Client: The binder covers a mostly helical surface, where a patch of alanines lies beside aromatic and charged side chains. The target is a MalT-like TPR region domain-containing protein from Alphaproteobacteria.

Target sequence: MTHAEKALALANQGIAFDAAGDHKQAAQRWEIASDYANAHLSGEDIDYWIKSGFGAALYEIGAYERSIAVSLVALDWCSRLNQPLPALTIARCHLKLGDPQAAETYLAMARALAGDEVLTRLTPDERLILDPR

Starting minibinder, with 78 residues in three helices: MTPEERAEIRRKLDAAAEAIRKLYEASGGKAEPDPRDVLRRKIDYQFGMVPLTAREIIELVDALSEAARELVEERRRQ

Folding the sequences together gives this model.
């Protein structure tokens, strides 16, 4: 099994737990995938892809500052591919941290990348603050 | 992508959603939002970062189903 195949298998465990709603287990599995990528795949496309998923998993367990740090690693790479996940994660983290101006900046970035569909990823409370009507 | 490929991807996503639902139940959870919608969004944003053929998408979804089943067995042994 190649390093990339191993890292993907670890990340798939994170995705499965994310989709099952077990966010603590998801974050643990994403962290293992991220540590493996740091050791064997640093700077490769899959490394950035893993960071985008790990950042989202950290948000779900309330580790907002760590989520921002990890998501920032993936931000430029994902943005070049019009993939909004790291920007969206950072926006949601800033909202939780009480910085709605920073949150709006990153949400605008996510919307520019992938359109208004990204708003469907916000909770009703997040939408009330970031997209008031 | 052909209609046949789209239909196969849908069937594979349904199978993955069922495997993940069982993982949620094995972790002590109850009724949840449809995991199929969560998986579709993850595929759209995470797997779509690299151009993938329908076959590659099916392989990734199949690998996800296997991961979920293995995690269910892991939980049951604990």
């Amino acid at each position: 099994m190649t390093h990339a195949e191993k890292a993907l298998a670890l990340a798939n465990q994170g995705i499965a737990f994310d989709a099952a709603g077990d966010h603590k287990q998801a974050a643990q599995r994403w962290e293992i995938a991220s540590d493996y990528a740091n050791a064997h795949l640093s700077g490769e496309d899959i490394d950035y892809w893993i960071k985008s998923g790990f950042g989202a998993a950290l948000y779900e367990i309330g580790a907002y500052e760590r989520s921002i740090a990890v998501s920032l690693v993936a931000l430029d790479w994902c943005s070049r591919l019009n993939q909004p996940l790291p920007a969206l994660t950072i926006a949601r983290c800033h909202l939780k941290l009480g910085d709605p101006q920073a949150a709006e900046t990153y949400l605008a970035m996510a919307r520019a990348l992938a359109g208004d569909e990204v708003l469907t990823r916000l909770t009703p409370d997040e939408r009330l603050i970031l997209d008031p009507r | 992508m052909t209609p046949e490929e789209r239909a196969e991807i849908r069937r594979k996503l349904d199978a993955a959603a069922e495997a993940i639902r069982k993982l949620y139940e094995a972790s002590g959870g109850k009724a949840e939002p449809d995991p199929r919608d969560v998986l579709r969004r993850k595929i759209d944003y995470q797997f779509g970062m690299v151009p993938l053929t329908a076959r590659e998408i099916i392989e990734l979804v199949d690998a996800l189903s296997e991961a979920a089943r293995e995690l269910v067995e892991e939980r049951r042994r604990q």

Consultant: All structures and binding effects here are calculated, and it would take experiments to confirm them. Each design is compared with its parent, the best sequence up to that point.

Client: Take p.Ile20Phe, p.Arg41Lys, p.Lys42Ile and p.Met49Asp.

Consultant: Binder Ile20 covers the target's alanine patch (Ala16, Ala19, Ala20), Arg41 meets target Arg121, Lys42 pairs with target Asp18, and loop residue Met49 touches target Trp49 and Trp77. Predicted binding is weaker. No reliable pose emerges, but removing a salt bridge and putting charge beside tryptophans could both hurt.

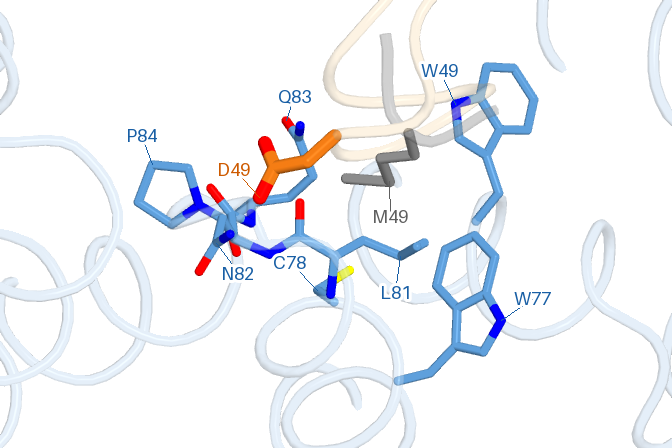
p.Met49Asp overlaid on the parent's pose, with the old side chain gray, the new one orange, and target residues including Trp49 and Trp77 blue. Each close-up shows one of several predicted models, with close polar atoms joined by dashes; the description keeps to bonds found in a majority of the models.

Client: What about p.Ile20Phe with p.Lys42Phe?

Consultant: These replace the same contacts, from helix 1 to the alanine patch and from helix 2 to target Asp18. The modelled interface deteriorates sharply, leaving the binder's placement uncertain. Phenylalanine cannot form the salt bridge and may crowd the alanines.

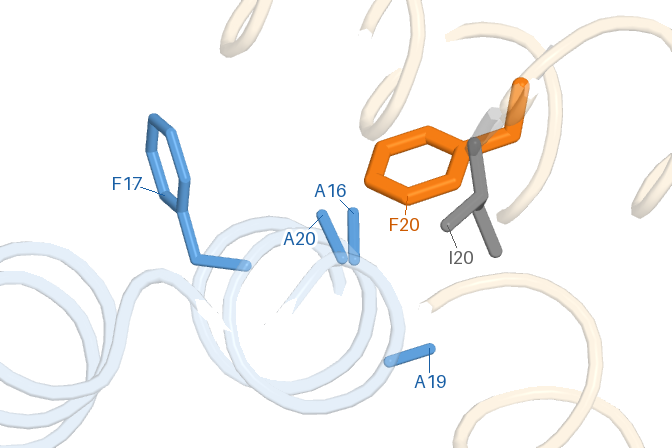
p.Ile20Phe on the parent's pose, beside target Ala16, Ala19 and Ala20.

Client: And p.Arg41Glu with p.Ala68Ser?

Consultant: Binder Arg41 lies against the like-charged target Arg121, while Ala68 grazes target Ala16. Predicted binding is weaker. Reversing the charge looks sensible chemically, and without a dependable pose the result stays unexplained.

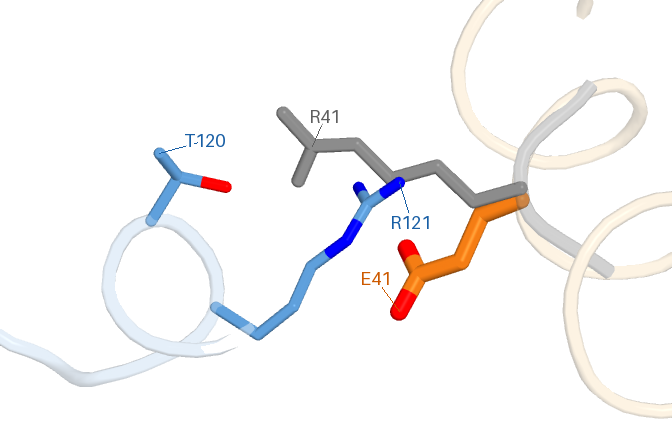
p.Arg41Glu near target Thr120 and Arg121.

Client: How do p.Tyr24Arg and p.Gln46His fare?

Consultant: Tyr24, in binder helix 1, rests on target Ala20. Gln46, in helix 2, touches target Trp49 and Leu85, with a backbone hydrogen bond to the tryptophan. Predicted binding is much stronger, and this design becomes the parent. Arg24 adds a hydrogen bond to the backbone of target Ala20, while His46 keeps its position's bond and nestles against target Ile15, Trp30 and Trp49. Arginine's long reach and histidine's flat ring may both contribute.

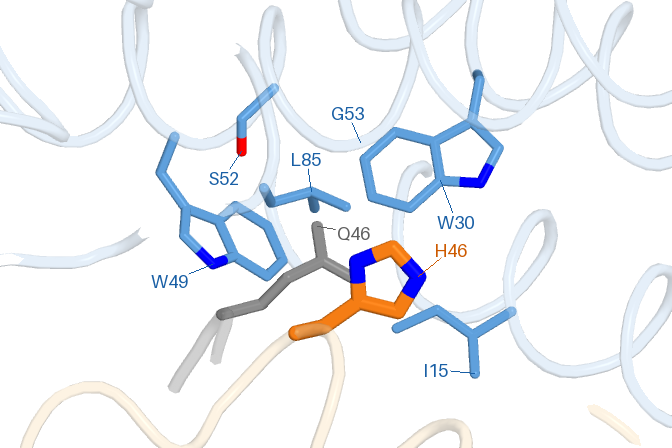
p.Gln46His among target Ile15, Trp30 and Trp49.

Client: What happens with p.Met49Asp and p.Ala63Glu?

Consultant: Binder Met49 now touches target Trp77 and Gln83, and Ala63 skims target Asn12. The modelled interface deteriorates greatly. Asp49 forms a salt bridge with target Arg121, while Glu63 only brushes target Leu8 and Asn12. Perhaps that bridge cannot repay the cost of drawing new charges out of water.

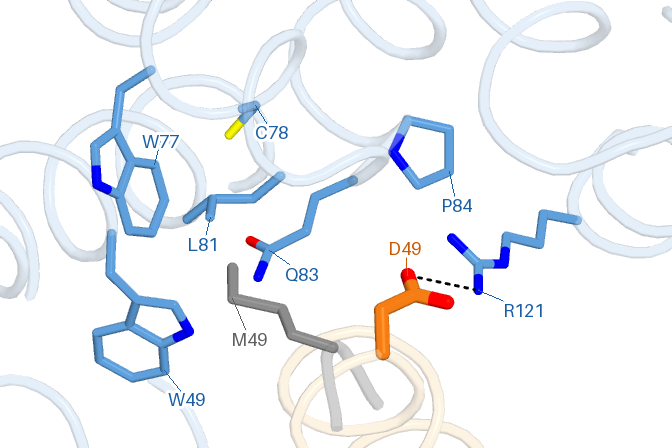
p.Met49Asp with target Trp77, Gln83 and Arg121.

Client: Consider p.Leu39Met and p.Leu71Met.

Consultant: Binder Leu39 just reaches target Ala19, and Leu71, in helix 3, sits on target Gln13 and Phe17. Predicted binding is far weaker, with no trustworthy pose. Flexible methionine may fit less snugly than branched leucine.

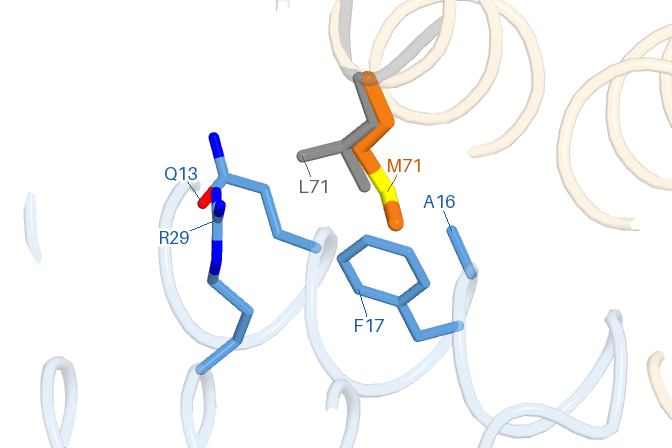
p.Leu71Met on the parent's pose, near target Gln13 and Phe17.

Client: What do two tyrosines do, p.Ile20Tyr and p.Leu23Tyr?

Consultant: Both original helix 1 residues cover the alanine patch, with Leu23 also meeting target Phe17. The modelled interface deteriorates severely. The new contacts are uncertain, but there may be too little room for the rings.

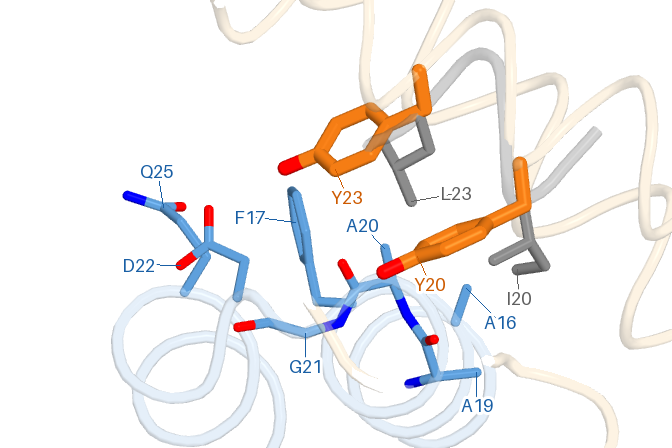
p.Ile20Tyr and p.Leu23Tyr on the parent's pose, facing target Ala16, Phe17 and Ala20.

Client: Suppose the swaps are p.Leu23Met, p.Val38Met, p.Met49Thr and p.Ala67Trp.

Consultant: Binder Leu23 and Val38 touch the alanine patch, Met49 meets target Trp77 and Gln83, and Ala67 lies against target Asn12 and Gln13. Predicted binding is much weaker, and the pose is unresolved. Tryptophan crowding an alanine's space is one suspect among several.

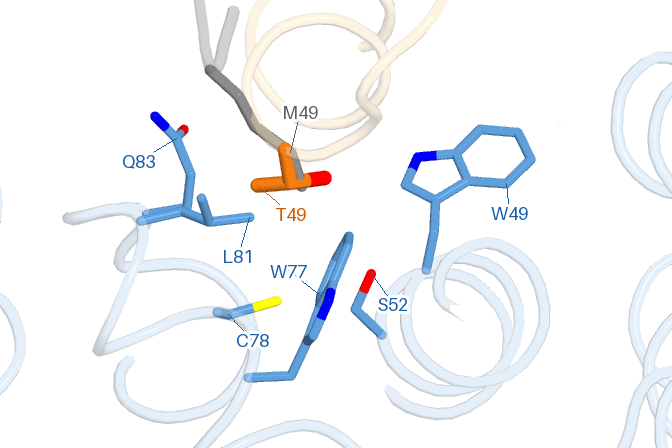
p.Met49Thr near target Trp77 and Gln83.

Client: What about p.Arg24Tyr with p.Lys42Ile?

Consultant: Binder Arg24 bonds to the backbone of target Ala20, and Lys42 pairs with target Asp18. The modelled interface deteriorates markedly. In a shifted pose, Tyr24 still touches that alanine and Ile42 meets target Asp18 and Ala19, but both polar links disappear. Packing alone seems a poor substitute.

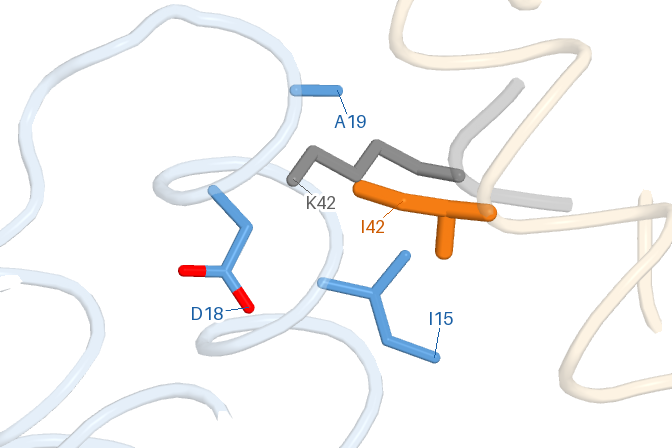
p.Lys42Ile beside target Asp18 and Ala19.

Client: And p.Ile20Ala with p.Leu23Tyr?

Consultant: The old side chains are helix 1's aliphatic pair on the alanine patch. Predicted binding is far weaker. No clear pose results, but shrinking one residue apparently fails to compensate for enlarging its neighbour.

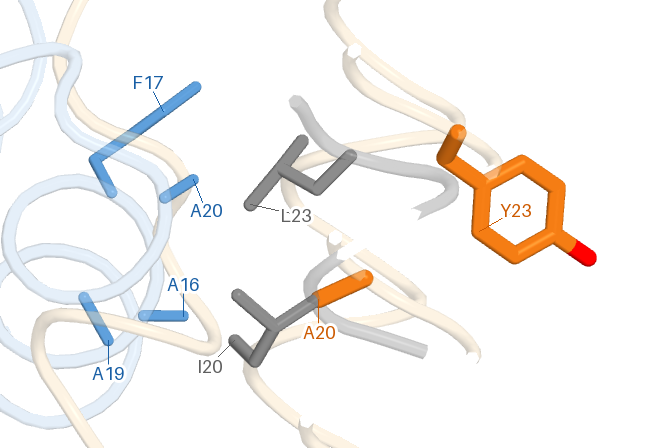
p.Ile20Ala and p.Leu23Tyr on the parent's pose, by target Ala16, Phe17 and Ala20.

Client: How about p.Phe47Gln, p.Leu64Gly, p.Ala67Gly and p.Arg75Lys?

Consultant: Binder Phe47 presses against target Ile15 and Trp49, Leu64 and Ala67 share target Asn12, and Arg75 grazes target Gln25. The modelled interface deteriorates greatly, with no settled arrangement. The swaps probably strip away hydrophobic contact, and glycines may loosen helix 3.

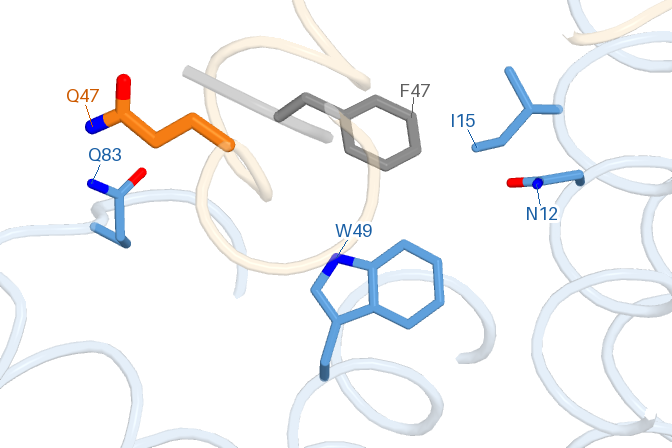
p.Phe47Gln near target Ile15 and Trp49.

Client: What follows from p.Arg24Val and p.Leu71Val?

Consultant: Binder Arg24 holds the backbone of target Ala20, while Leu71 covers target Gln13 and Phe17. Predicted binding is much weaker. The valines keep those neighbours, but the hydrogen bond goes, and binder Ile20 and Leu23 lose some alanine contact. Reach may matter at either swapped position.

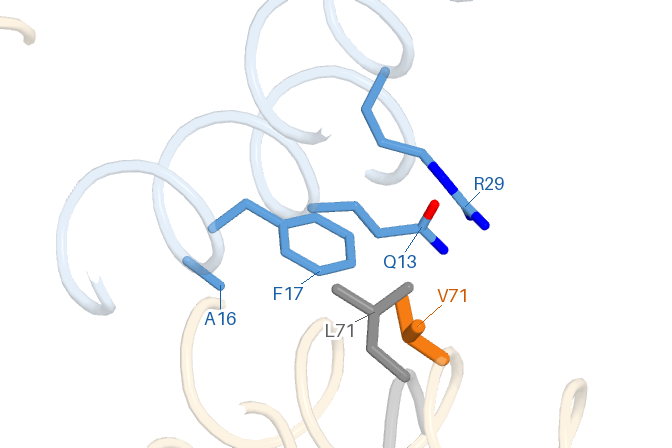
p.Leu71Val beside target Gln13 and Phe17.

Client: Take p.Tyr45Ala with p.Pro51Tyr.

Consultant: Tyr45, in binder helix 2, leans on target Arg121, while loop residue Pro51 has no lasting contact. The modelled interface improves, and both swaps carry forward. Ala45 brushes target Leu85 and Arg121, and Tyr51 skims target Leu81, Asn82 and Gln83. Binder His46 gains target Gly53, although Met49 leaves target Trp77 and Gln83. Less bulk might let helix 2 settle, but the contacts offer no clear explanation.

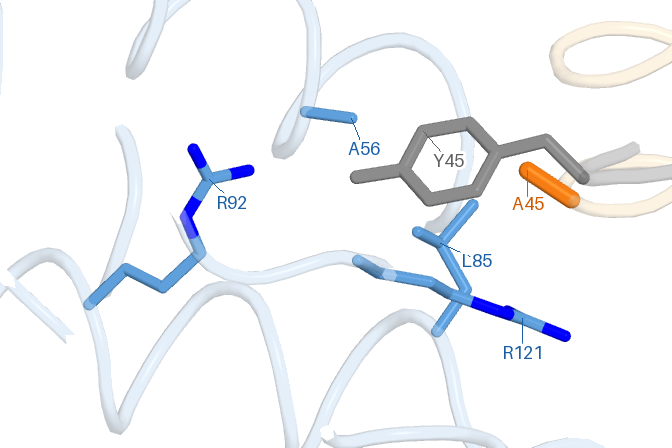
p.Tyr45Ala near target Leu85 and Arg121.

Client: What if p.Arg24Tyr and p.His46Gln restore the starting residues there?

Consultant: Binder Arg24 bonds to target Ala20, and His46 touches target Ile15, Trp30 and Gly53 while bonding to Trp49. Predicted binding is far weaker, and placement becomes unreliable. That supports the pair's value without separating their contributions.

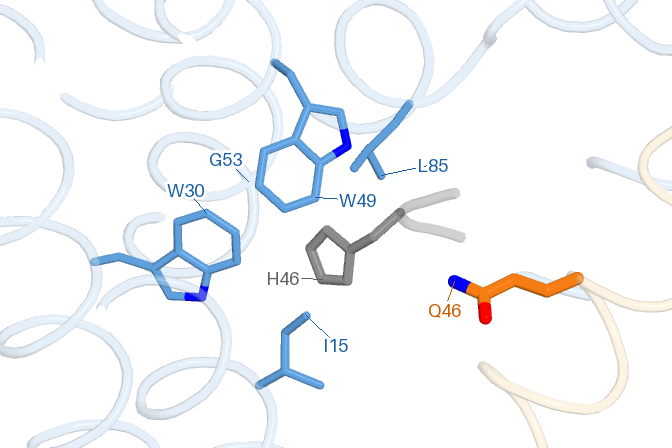
p.His46Gln on the parent's pose, among target Ile15, Trp30 and Trp49.

Client: Consider p.Lys42Ile, p.Asp44Glu, p.Phe47Ala and p.Leu71Glu.

Consultant: Binder Lys42 and Asp44 form salt bridges with target Asp18 and Arg121, respectively. Phe47 covers target Ile15 and Trp49, and Leu71 target Gln13 and Phe17. The modelled interface deteriorates steeply. With no firm pose, I can only suspect the combined loss of charge pairing and hydrophobic cover.

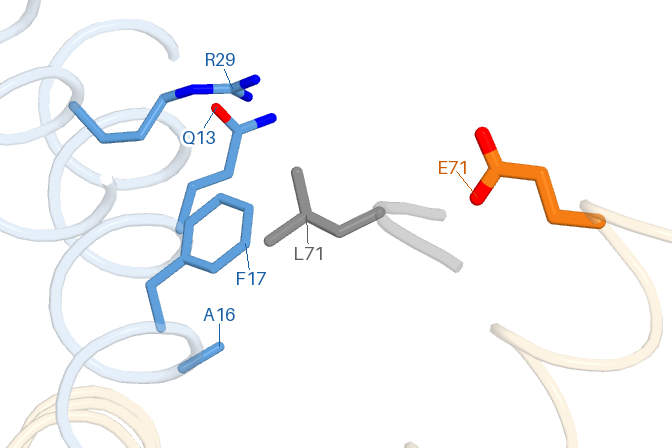
p.Leu71Glu on the parent's pose, near target Gln13, Phe17 and Arg29.

Client: And p.Lys42Asn with p.His46Thr?

Consultant: Binder Lys42 pairs with target Asp18, and His46 sits by target Trp30 and Trp49. Predicted binding is much weaker. Asn42 touches target Ile15 instead, and Thr46 scarcely reaches target Trp49. Binder Asp44 also loses its salt bridge, and Phe47 its contact with target Ile15, suggesting that the shorter side chains unsettle helix 2's fit.

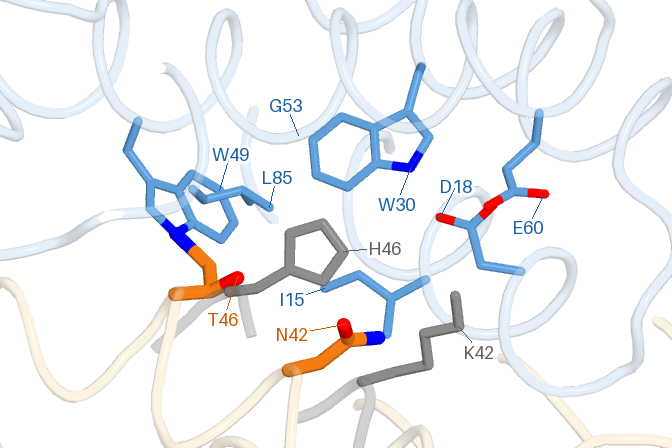
p.Lys42Asn and p.His46Thr with target Ile15, Asp18 and Trp49.

Client: What comes of p.His46Met, p.Ala63Tyr, p.Ala68Ile and p.Arg75Tyr?

Consultant: Binder His46 adjoins target Trp30 and Trp49. In helix 3, Ala63 and Ala68 graze target Asn12 and Ala16, and Arg75 rests on target Phe17. The modelled interface deteriorates badly, leaving contacts undetermined. Losing the histidine ring or overfilling helix 3's face could be responsible.

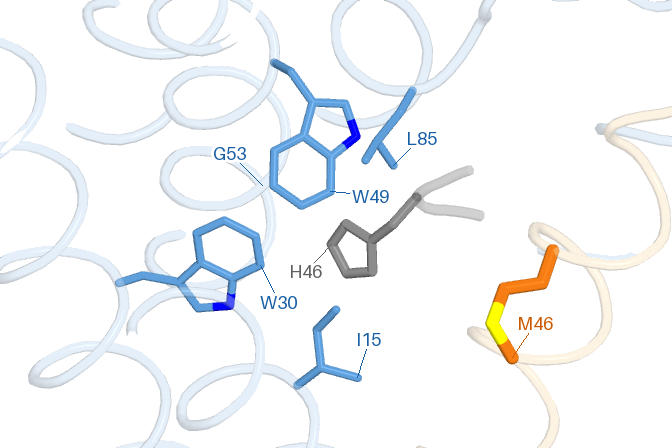
p.His46Met on the parent's pose, beside target Trp30 and Trp49.

Client: How do p.Arg10Glu, p.Val50Arg, p.Glu56Gln and p.Val61Ile compare?

Consultant: None of these binder residues, spread across helix 1, a loop and helix 3, touches the target consistently. Predicted binding is stronger, making this the parent. Loop residue Arg50 forms a salt bridge with target Glu117, while the other three still lack stable contacts. Binder Lys42 gains target Ala19, though Ile20, Val38 and His46 shed some packing. The new bridge is a plausible cause, but no design isolates it.

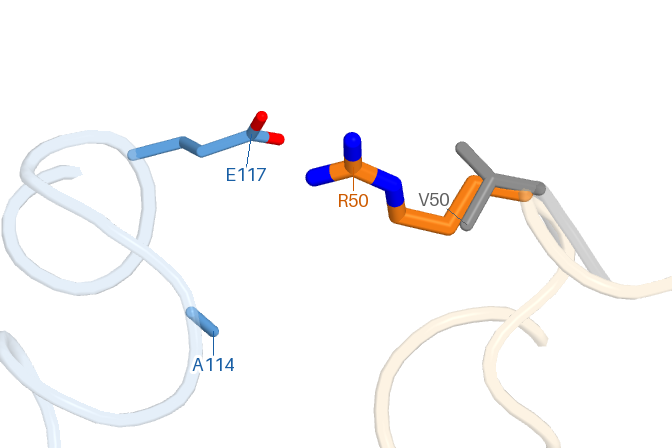
p.Val50Arg near target Ala114 and Glu117.

Client: What about p.Val38Phe, p.Phe47Leu, p.Ala67Thr and p.Ala68Tyr?

Consultant: Binder Val38 and Ala68 skirt the alanine patch, Phe47 meets target Ile15 and Trp49, and Ala67 touches target Asn12 and Gln13. Predicted binding is far weaker, without a credible pose. Added bulk may hold the helices apart, and leucine may not replace the aromatic contact.

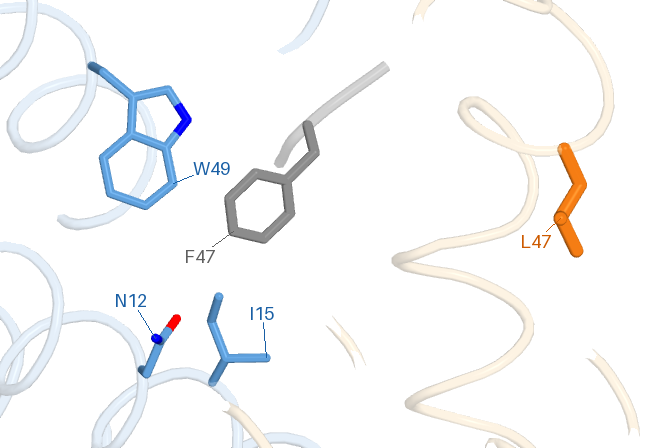
p.Phe47Leu on the parent's pose, near target Ile15 and Trp49.

Client: Which design ranks highest overall?

Consultant: The one combining p.Tyr24Arg and p.Gln46His, then p.Tyr45Ala and p.Pro51Tyr, then p.Arg10Glu, p.Val50Arg, p.Glu56Gln and p.Val61Ile. Its predicted binding is much stronger than the starting design's, and its interface is modelled with confidence.

Its sequence: MTPEERAEIERKLDAAAEAIRKLREASGGKAEPDPRDVLRRKIDAHFGMRYLTARQIIELIDALSEAARELVEERRRQ

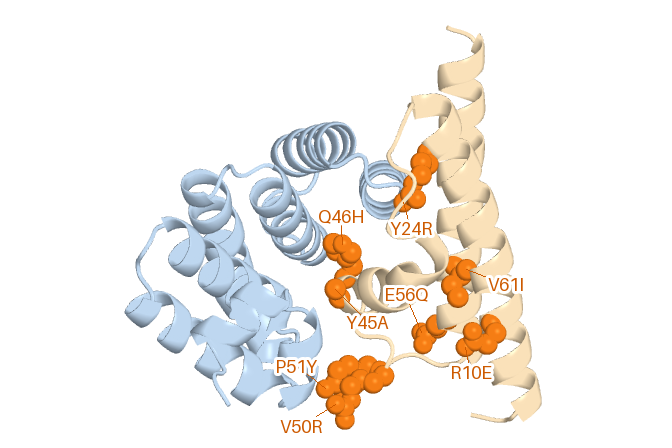
The whole complex, with the target pale blue, the binder pale orange, and side chains that differ from the start as orange spheres.

Client: So what does this target want from a binder?

Consultant: The predictions favor medium aliphatic side chains, Ile20 and Leu23, over the target's alanines, and rings, His46 and Phe47, against target Ile15 and the nearby tryptophans. Along binder helix 3, they favor a small Ala67 between Leu64 and Leu71, together covering target Asn12, Gln13 and Phe17.

Around that core, they favor matched polar partners: binder Arg24 with the backbone of target Ala20, Lys42 with target Asp18, Asp44 with target Arg121, Arg50 with target Glu117, and Glu74, which no design varies, with target Arg29.

They argue against aromatic bulk at binder positions 20 and 23, aspartate at 49, shortening Arg24, and replacing Lys42, His46, Phe47 or Leu71. Because every design combines swaps, each preference for a single position remains an inference.